# Designing a minibinder for a halobacterial output domain-containing protein

The surface that the binder covered on this halobacterial output domain-containing protein was mostly helical, with a nonpolar patch bordered by acidic side chains. The binder had 63 residues, with two helices and two strands.

Target sequence: MDATRLNDALQAEFDSSAADRRVVVRQATDLADAGKPEADRGVALTVDDVVDHLQDAPDGADLVDRWNWWLGALDLAYGGYQQFTVQARADDPELDT

Starting binder sequence: MSLEELIREKEENLARAEEIIAYYERMNRYGYGYYEGYKVSYRALERIIEELKEYIKELKAQL

The two are predicted to dock like this:
Amino acid sequence: MDATRLNDALQAEFDSSAADRRVVVRQATDLADAGKPEADRGVALTVDDVVDHLQDAPDGADLVDRWNWWLGALDLAYGGYQQFTVQARADDPELDT
Amino acid sequence: MSLEELIREKEENLARAEEIIAYYERMNRYGYGYYEGYKVSYRALERIIEELKEYIKELKAQL
Repeated sequence: MDATRLNDALQAEFDSSAADRRVVVRQATDLADAGKPEADRGVALTVDDVVDHLQDAPDGADLVDRWNWWLGALDLAYGGYQQFTVQARADDPELDT
Repeated sequence: MSLEELIREKEENLARAEEIIAYYERMNRYGYGYYEGYKVSYRALERIIEELKEYIKELKAQL
């Protein structure tokens, strides 16, 4: 999965901070590189697939909440997705870079 | 993993997802509303169930 393309798509589709995009892009690329979505779903994870699923979240949810919501559903169905959720939030000073 | 083992694994994934959706629908029908996690996951689980059904159908067509 192309990290730059994913960042640009997330920025275009969602109100989001650069810090939140960096964290979600990191987790999405790590997830895709693990090959787990391809094994579970029969298709490789793509930028368009991520964006499409994150749009299903309730209106007003921020980007990290959208990511964790979708990963939660994947974890309920398949198991093993909780390691790809985002736990740290924007009040961590190290996330400013 | 053999094709038969893969089909069995996906049927187990589907059964679990359907059980969770059925539980959520029952709670909502009786007016109990939200449970954390289940409410947020409901729409995503509906899509996952549809995708799993199609994937299982495609796999079984290869038998």

On the target, W69, A73, L76, A77 and Y78 formed the nonpolar patch, while D40, D52, D56 and D75 supplied negative charge. All structures and binding outcomes here were computer predictions, not measurements. Each trial was compared with the reference, the best design up to that point, beginning with the starting binder. Mutations were always in the binder.

## Trial 1

G to E at position 31 and S to A at position 41 left predicted binding about the same. Loop residue 31 made no lasting contact in either form. On the second strand, S41 had rested on target A73, whereas A41 only grazed the area around target W69. Binder Y38 gained a hydrogen bond to target D75, but V40 lost its hold on target W69, perhaps an even exchange.

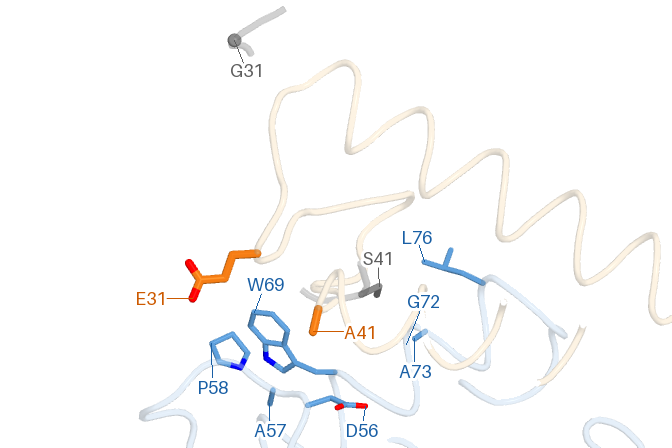
S41A and G31E near target W69, A73 and P58, with old side chains gray, new ones orange and target residues blue. Throughout, dashed lines are the polar contacts of just the one model drawn; a bond that most other predictions lack is treated as absent in the text.

## Trial 2

V to Y at position 40, A to R at position 44, R to D at position 47 and L to W at position 52 made predicted binding far weaker. No reliable pose emerged, leaving the cause uncertain. Binder R47 had formed salt bridges with target D52 and D56, which would probably repel an aspartate. The three larger side chains may also have crowded the interface.

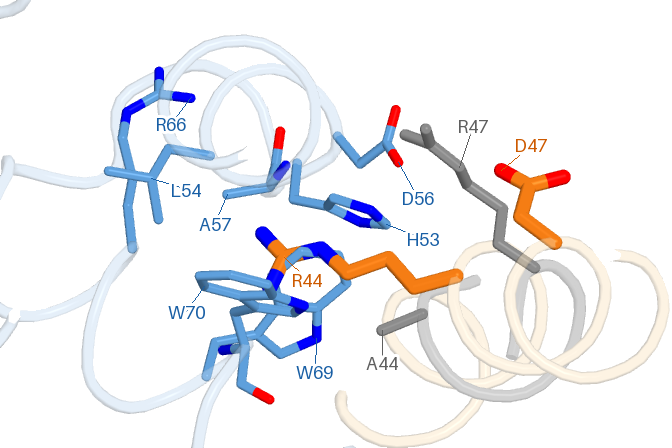
R47D and A44R, laid onto the earlier pose, near target H53, D56 and W70.

## Trial 3

With N to Q at position 13 and Y to R at position 38, predicted binding hardly moved. Binder R38 formed a salt bridge with target D75, where the tyrosine had made no stable contact. Losses may have offset this: Q13 stayed against target Y78 but lacked the asparagine's hydrogen bond to the target A77 backbone, and V40 let go of target W69.

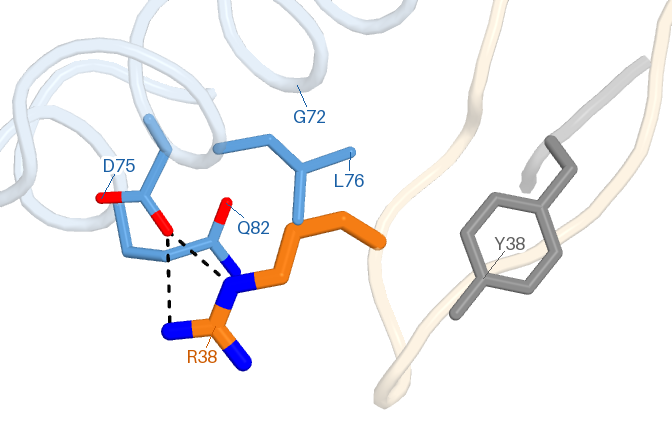
Y38R near target D75, L76 and Q82, with the old binder laid onto the new pose.

## Trial 4

A to K at position 17 and L to M at position 45 were expected to hurt badly, and the binder could not be placed with confidence. Binder A17 had lain just beside target A77, and L45 against target L76. A long, charged lysine may have fitted poorly there, although methionine's part could not be separated.

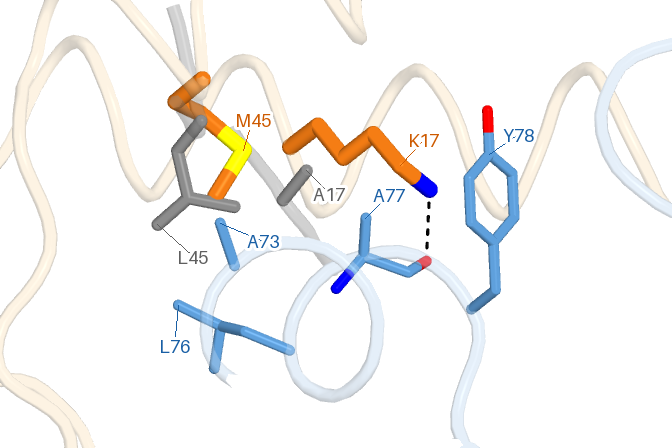
A17K and L45M near target A73, L76 and A77.

## Trial 5

Predicted binding was much weaker after R to K at position 43, A to F at position 44, I to V at position 48 and L to F at position 52. Without a trustworthy pose, only the old contacts offered clues. Binder A44 had sat close to target W69, W70 and A73, possibly leaving no room for a ring. As in trial 2, though, L52, which met target Y78, was also enlarged.

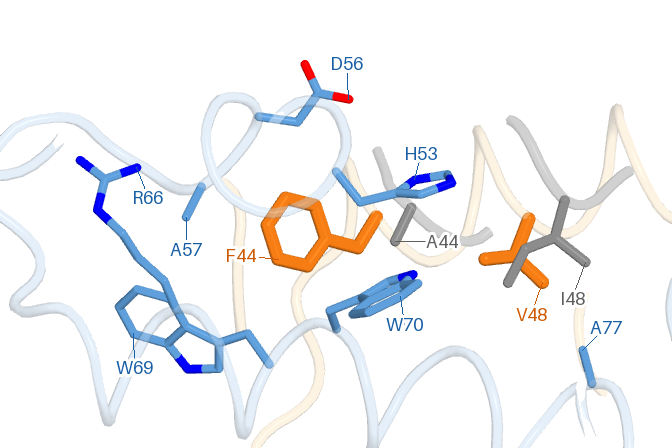
A44F and I48V near target H53, W69 and W70.

## Trial 6

N to Q at position 13, Y to E at position 32, Y to R at position 38 and A to S at position 44 gave stronger predicted binding. Binder R38 again paired with target D75. E32 lay against target P58 and W69, a contact the reference's tyrosine lacked, and the small S44 fitted near target W70. Since trial 3 had tested the other two mutations, the gain probably required E32, S44 or both. This design became the reference.

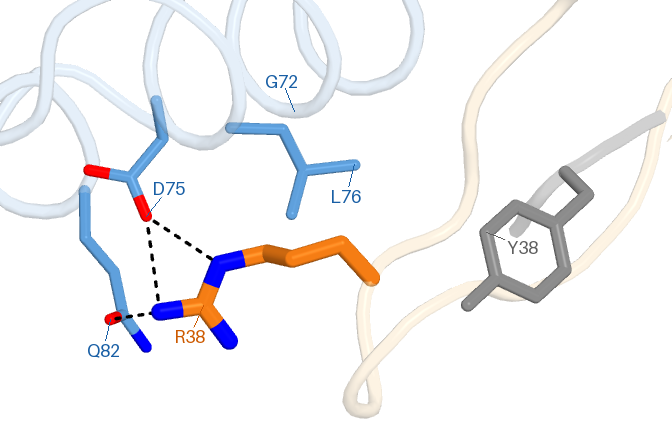
Y38R beside target D75 and L76, with the old binder laid onto the new pose.

## Trial 7

Q to N at position 13, E to Y at position 32, K to R at position 39 and S to A at position 44 weakened predicted binding. Yet binder N13 recovered its hydrogen bond, Y32 bonded to the backbone of target D56 and A57, and R39 formed a salt bridge with target D65. These contacts did not explain the decline, though it fitted the idea that E32 or S44 was useful.

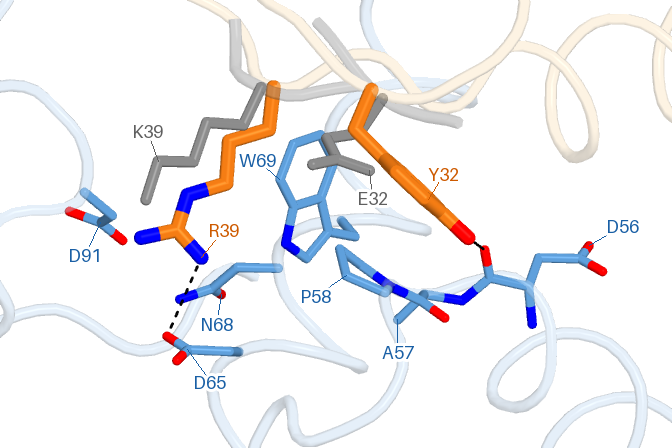
K39R and E32Y near target D56, P58, D65 and W69.

## Trial 8

Q to L at position 13 and E to Q at position 32 made little difference to predicted binding. Binder L13 still met target Y78, and Q32 still met target P58 and W69. Packing therefore seemed sufficient at these positions, with no clear need for polarity at 13 or charge at 32.

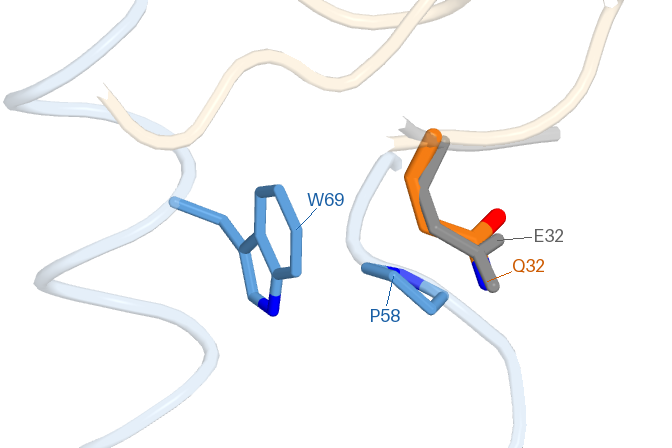
E32Q beside target P58 and W69.

## Trial 9

E to D at position 36, K to R at position 39, L to V at position 45 and R to K at position 47 were expected to hurt. Binder K47 kept the salt bridge to target D56 and added one to target D52, while the other positions changed little at the interface. The contacts offered no clear cause, although R39 had also appeared in trial 7.

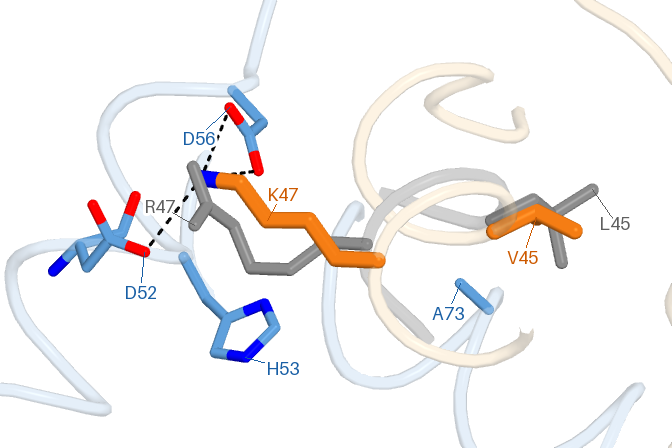
R47K and L45V near target D52, H53, D56 and A73.

## Trial 10

Predicted binding grew stronger with S to A at position 41, I to V at position 48 and Y to F at position 55. Binder A41 traded a hydrogen bond to the target D56 backbone for packing against target W69. V48 kept target A73 but no longer reached L74, and F55 added target D40 to its contacts with R41 and G42. Smaller side chains may have let the binder settle closer, as S44 now met target W70. All three were carried forward.

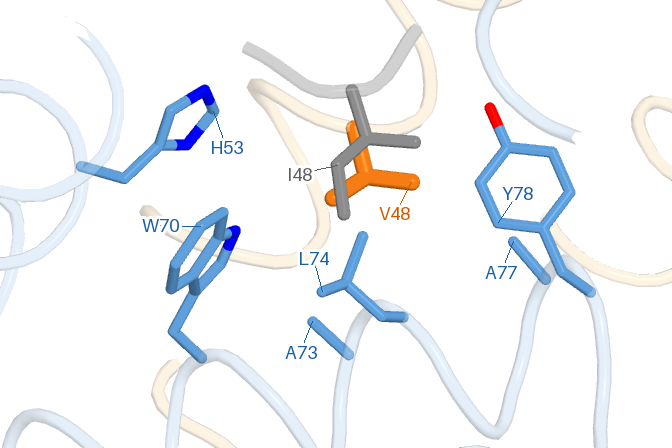
I48V near target A73, L74 and Y78.

## Trial 11

Y to F at position 24, G to E at position 31, R to K at position 43 and E to Q at position 46 were expected to help. Binder E31 now reached target P58, K43 stayed against target D56, and A41 formed a backbone-to-backbone hydrogen bond with target W69. Positions 24 and 46 stayed clear of the target. No mutation could be credited alone, but the set entered the reference.

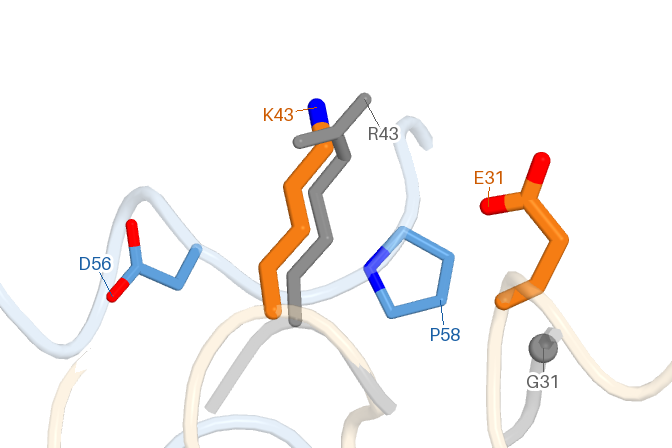
R43K and G31E near target D56 and P58.

## Trial 12

I to A at position 20 and E to K at position 36 strengthened predicted binding. Binder I20 had pressed against target L76, which A20 and K36 only brushed. Binder A17 now met target A77, suggesting that less bulk let the first helix approach. Swapping an acid for a base may also have suited the acidic target. Both mutations were kept.

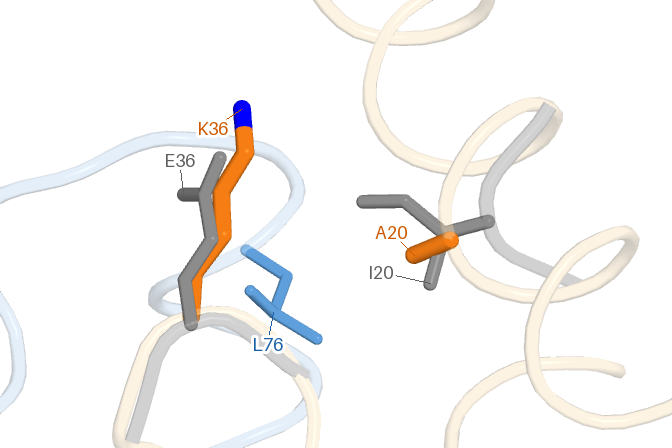
I20A and E36K near target L76.

## Trial 13

Q to E at position 13, E to K at position 32, R to K at position 38 and V to N at position 48 left predicted binding far weaker, with no dependable pose. Binder V48 had covered target A73, and burying a polar asparagine there could be costly. The mutations also put at risk the contacts of positions 13, 32 and 38 with target Y78, W69 and D75, respectively.

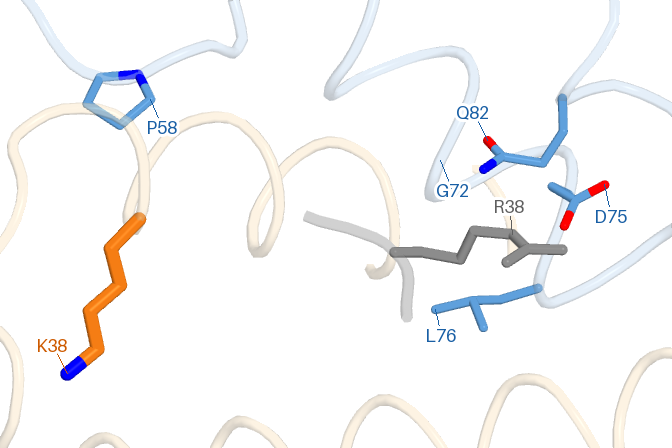
R38K, laid onto the earlier pose, near target D75 and L76.

## Trial 14

E to V at position 31 and R to Q at position 47 were expected to hurt greatly. Binder Q47 hydrogen-bonded to target H53 but, being neutral, could not keep the salt bridge to target D56. That loss was a plausible cause, although V31 also drew back from target P58.

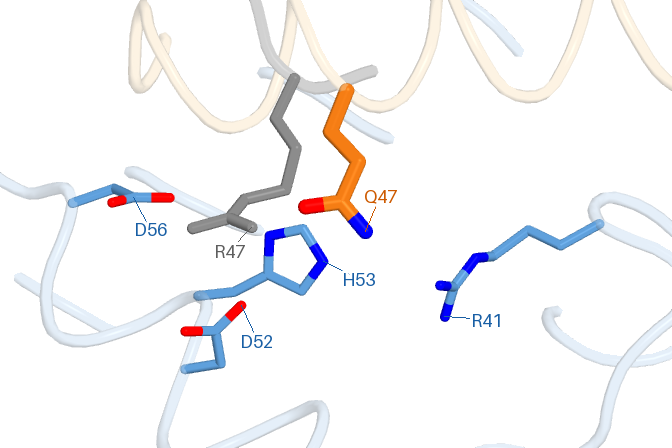
R47Q near target D52, H53 and D56.

## Trial 15

Much weaker predicted binding followed R to E at position 16 and E to M at position 31. Binder R16 had donated a hydrogen bond to the target A77 backbone, which a charged glutamate cannot do, and A17 lost contact with that residue too. M31 still met target P58, pointing toward position 16, though replacing E31 might have mattered both here and in trial 14.

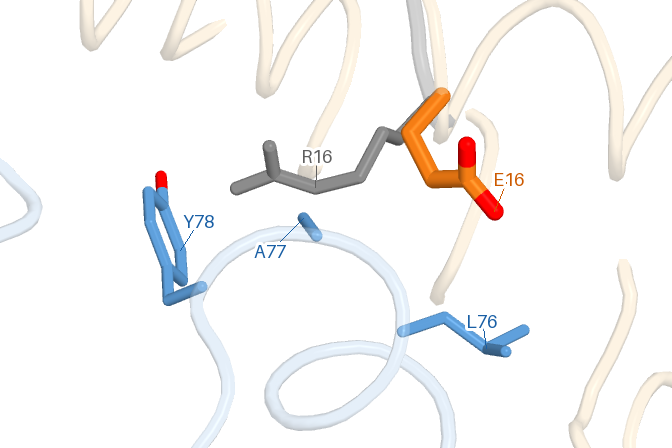
R16E near target L76, A77 and Y78.

## Trial 16

F to L at position 24, K to S at position 39, A to L at position 41 and K to L at position 43 sharply weakened predicted binding. Binder S39 lost target W69, L43 loosened from target D56, and L24 made no lasting contact. L41 gave up the backbone bond to target W69 and moved onto G72, A73 and L76, while binder V40 shifted toward target P58. Leucine's bulk may have displaced the strand.

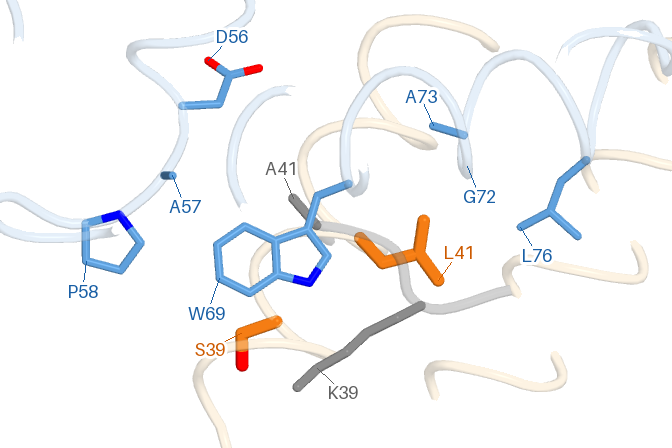
A41L and K39S near target W69, G72, A73 and L76.

## The best design

The design from trial 12 was the best overall, with a confidently modelled interface and far stronger predicted binding than the start.

Final binder sequence: MSLEELIREKEEQLARAEEAIAYFERMNRYEEGYYKGRKVAYKSLQRVIEELKEFIKELKAQL

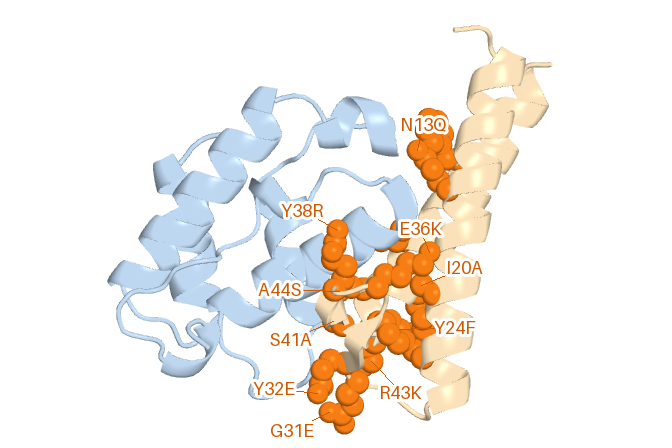
The whole final complex, with the target pale blue, the binder pale orange and side chains that differ from the start as orange spheres.

## What the predictions favored

Because mutations came in groups, these preferences remained inferences. The predictions favored binder arginines at 47 and 38, opposite target D56 and D75, and at 16, by the target A77 backbone. Binder E51 paired with target R41.

Over the nonpolar patch, they favored small residues at binder positions 17, 20, 41 and 44, leaving room for close packing and the backbone bond to target W69. Hydrophobic V40, L45, V48, L52 and F55 completed the binder's face, while E31, E32 and K39 lay along target P58 and W69. Positions 13 and 32 tolerated some variation.

The designs predicted to bind most poorly suggested what to avoid: bulk at binder positions 17, 41, 44 or 52, a polar residue at 48, and loss of the positive charge at 16 or 47.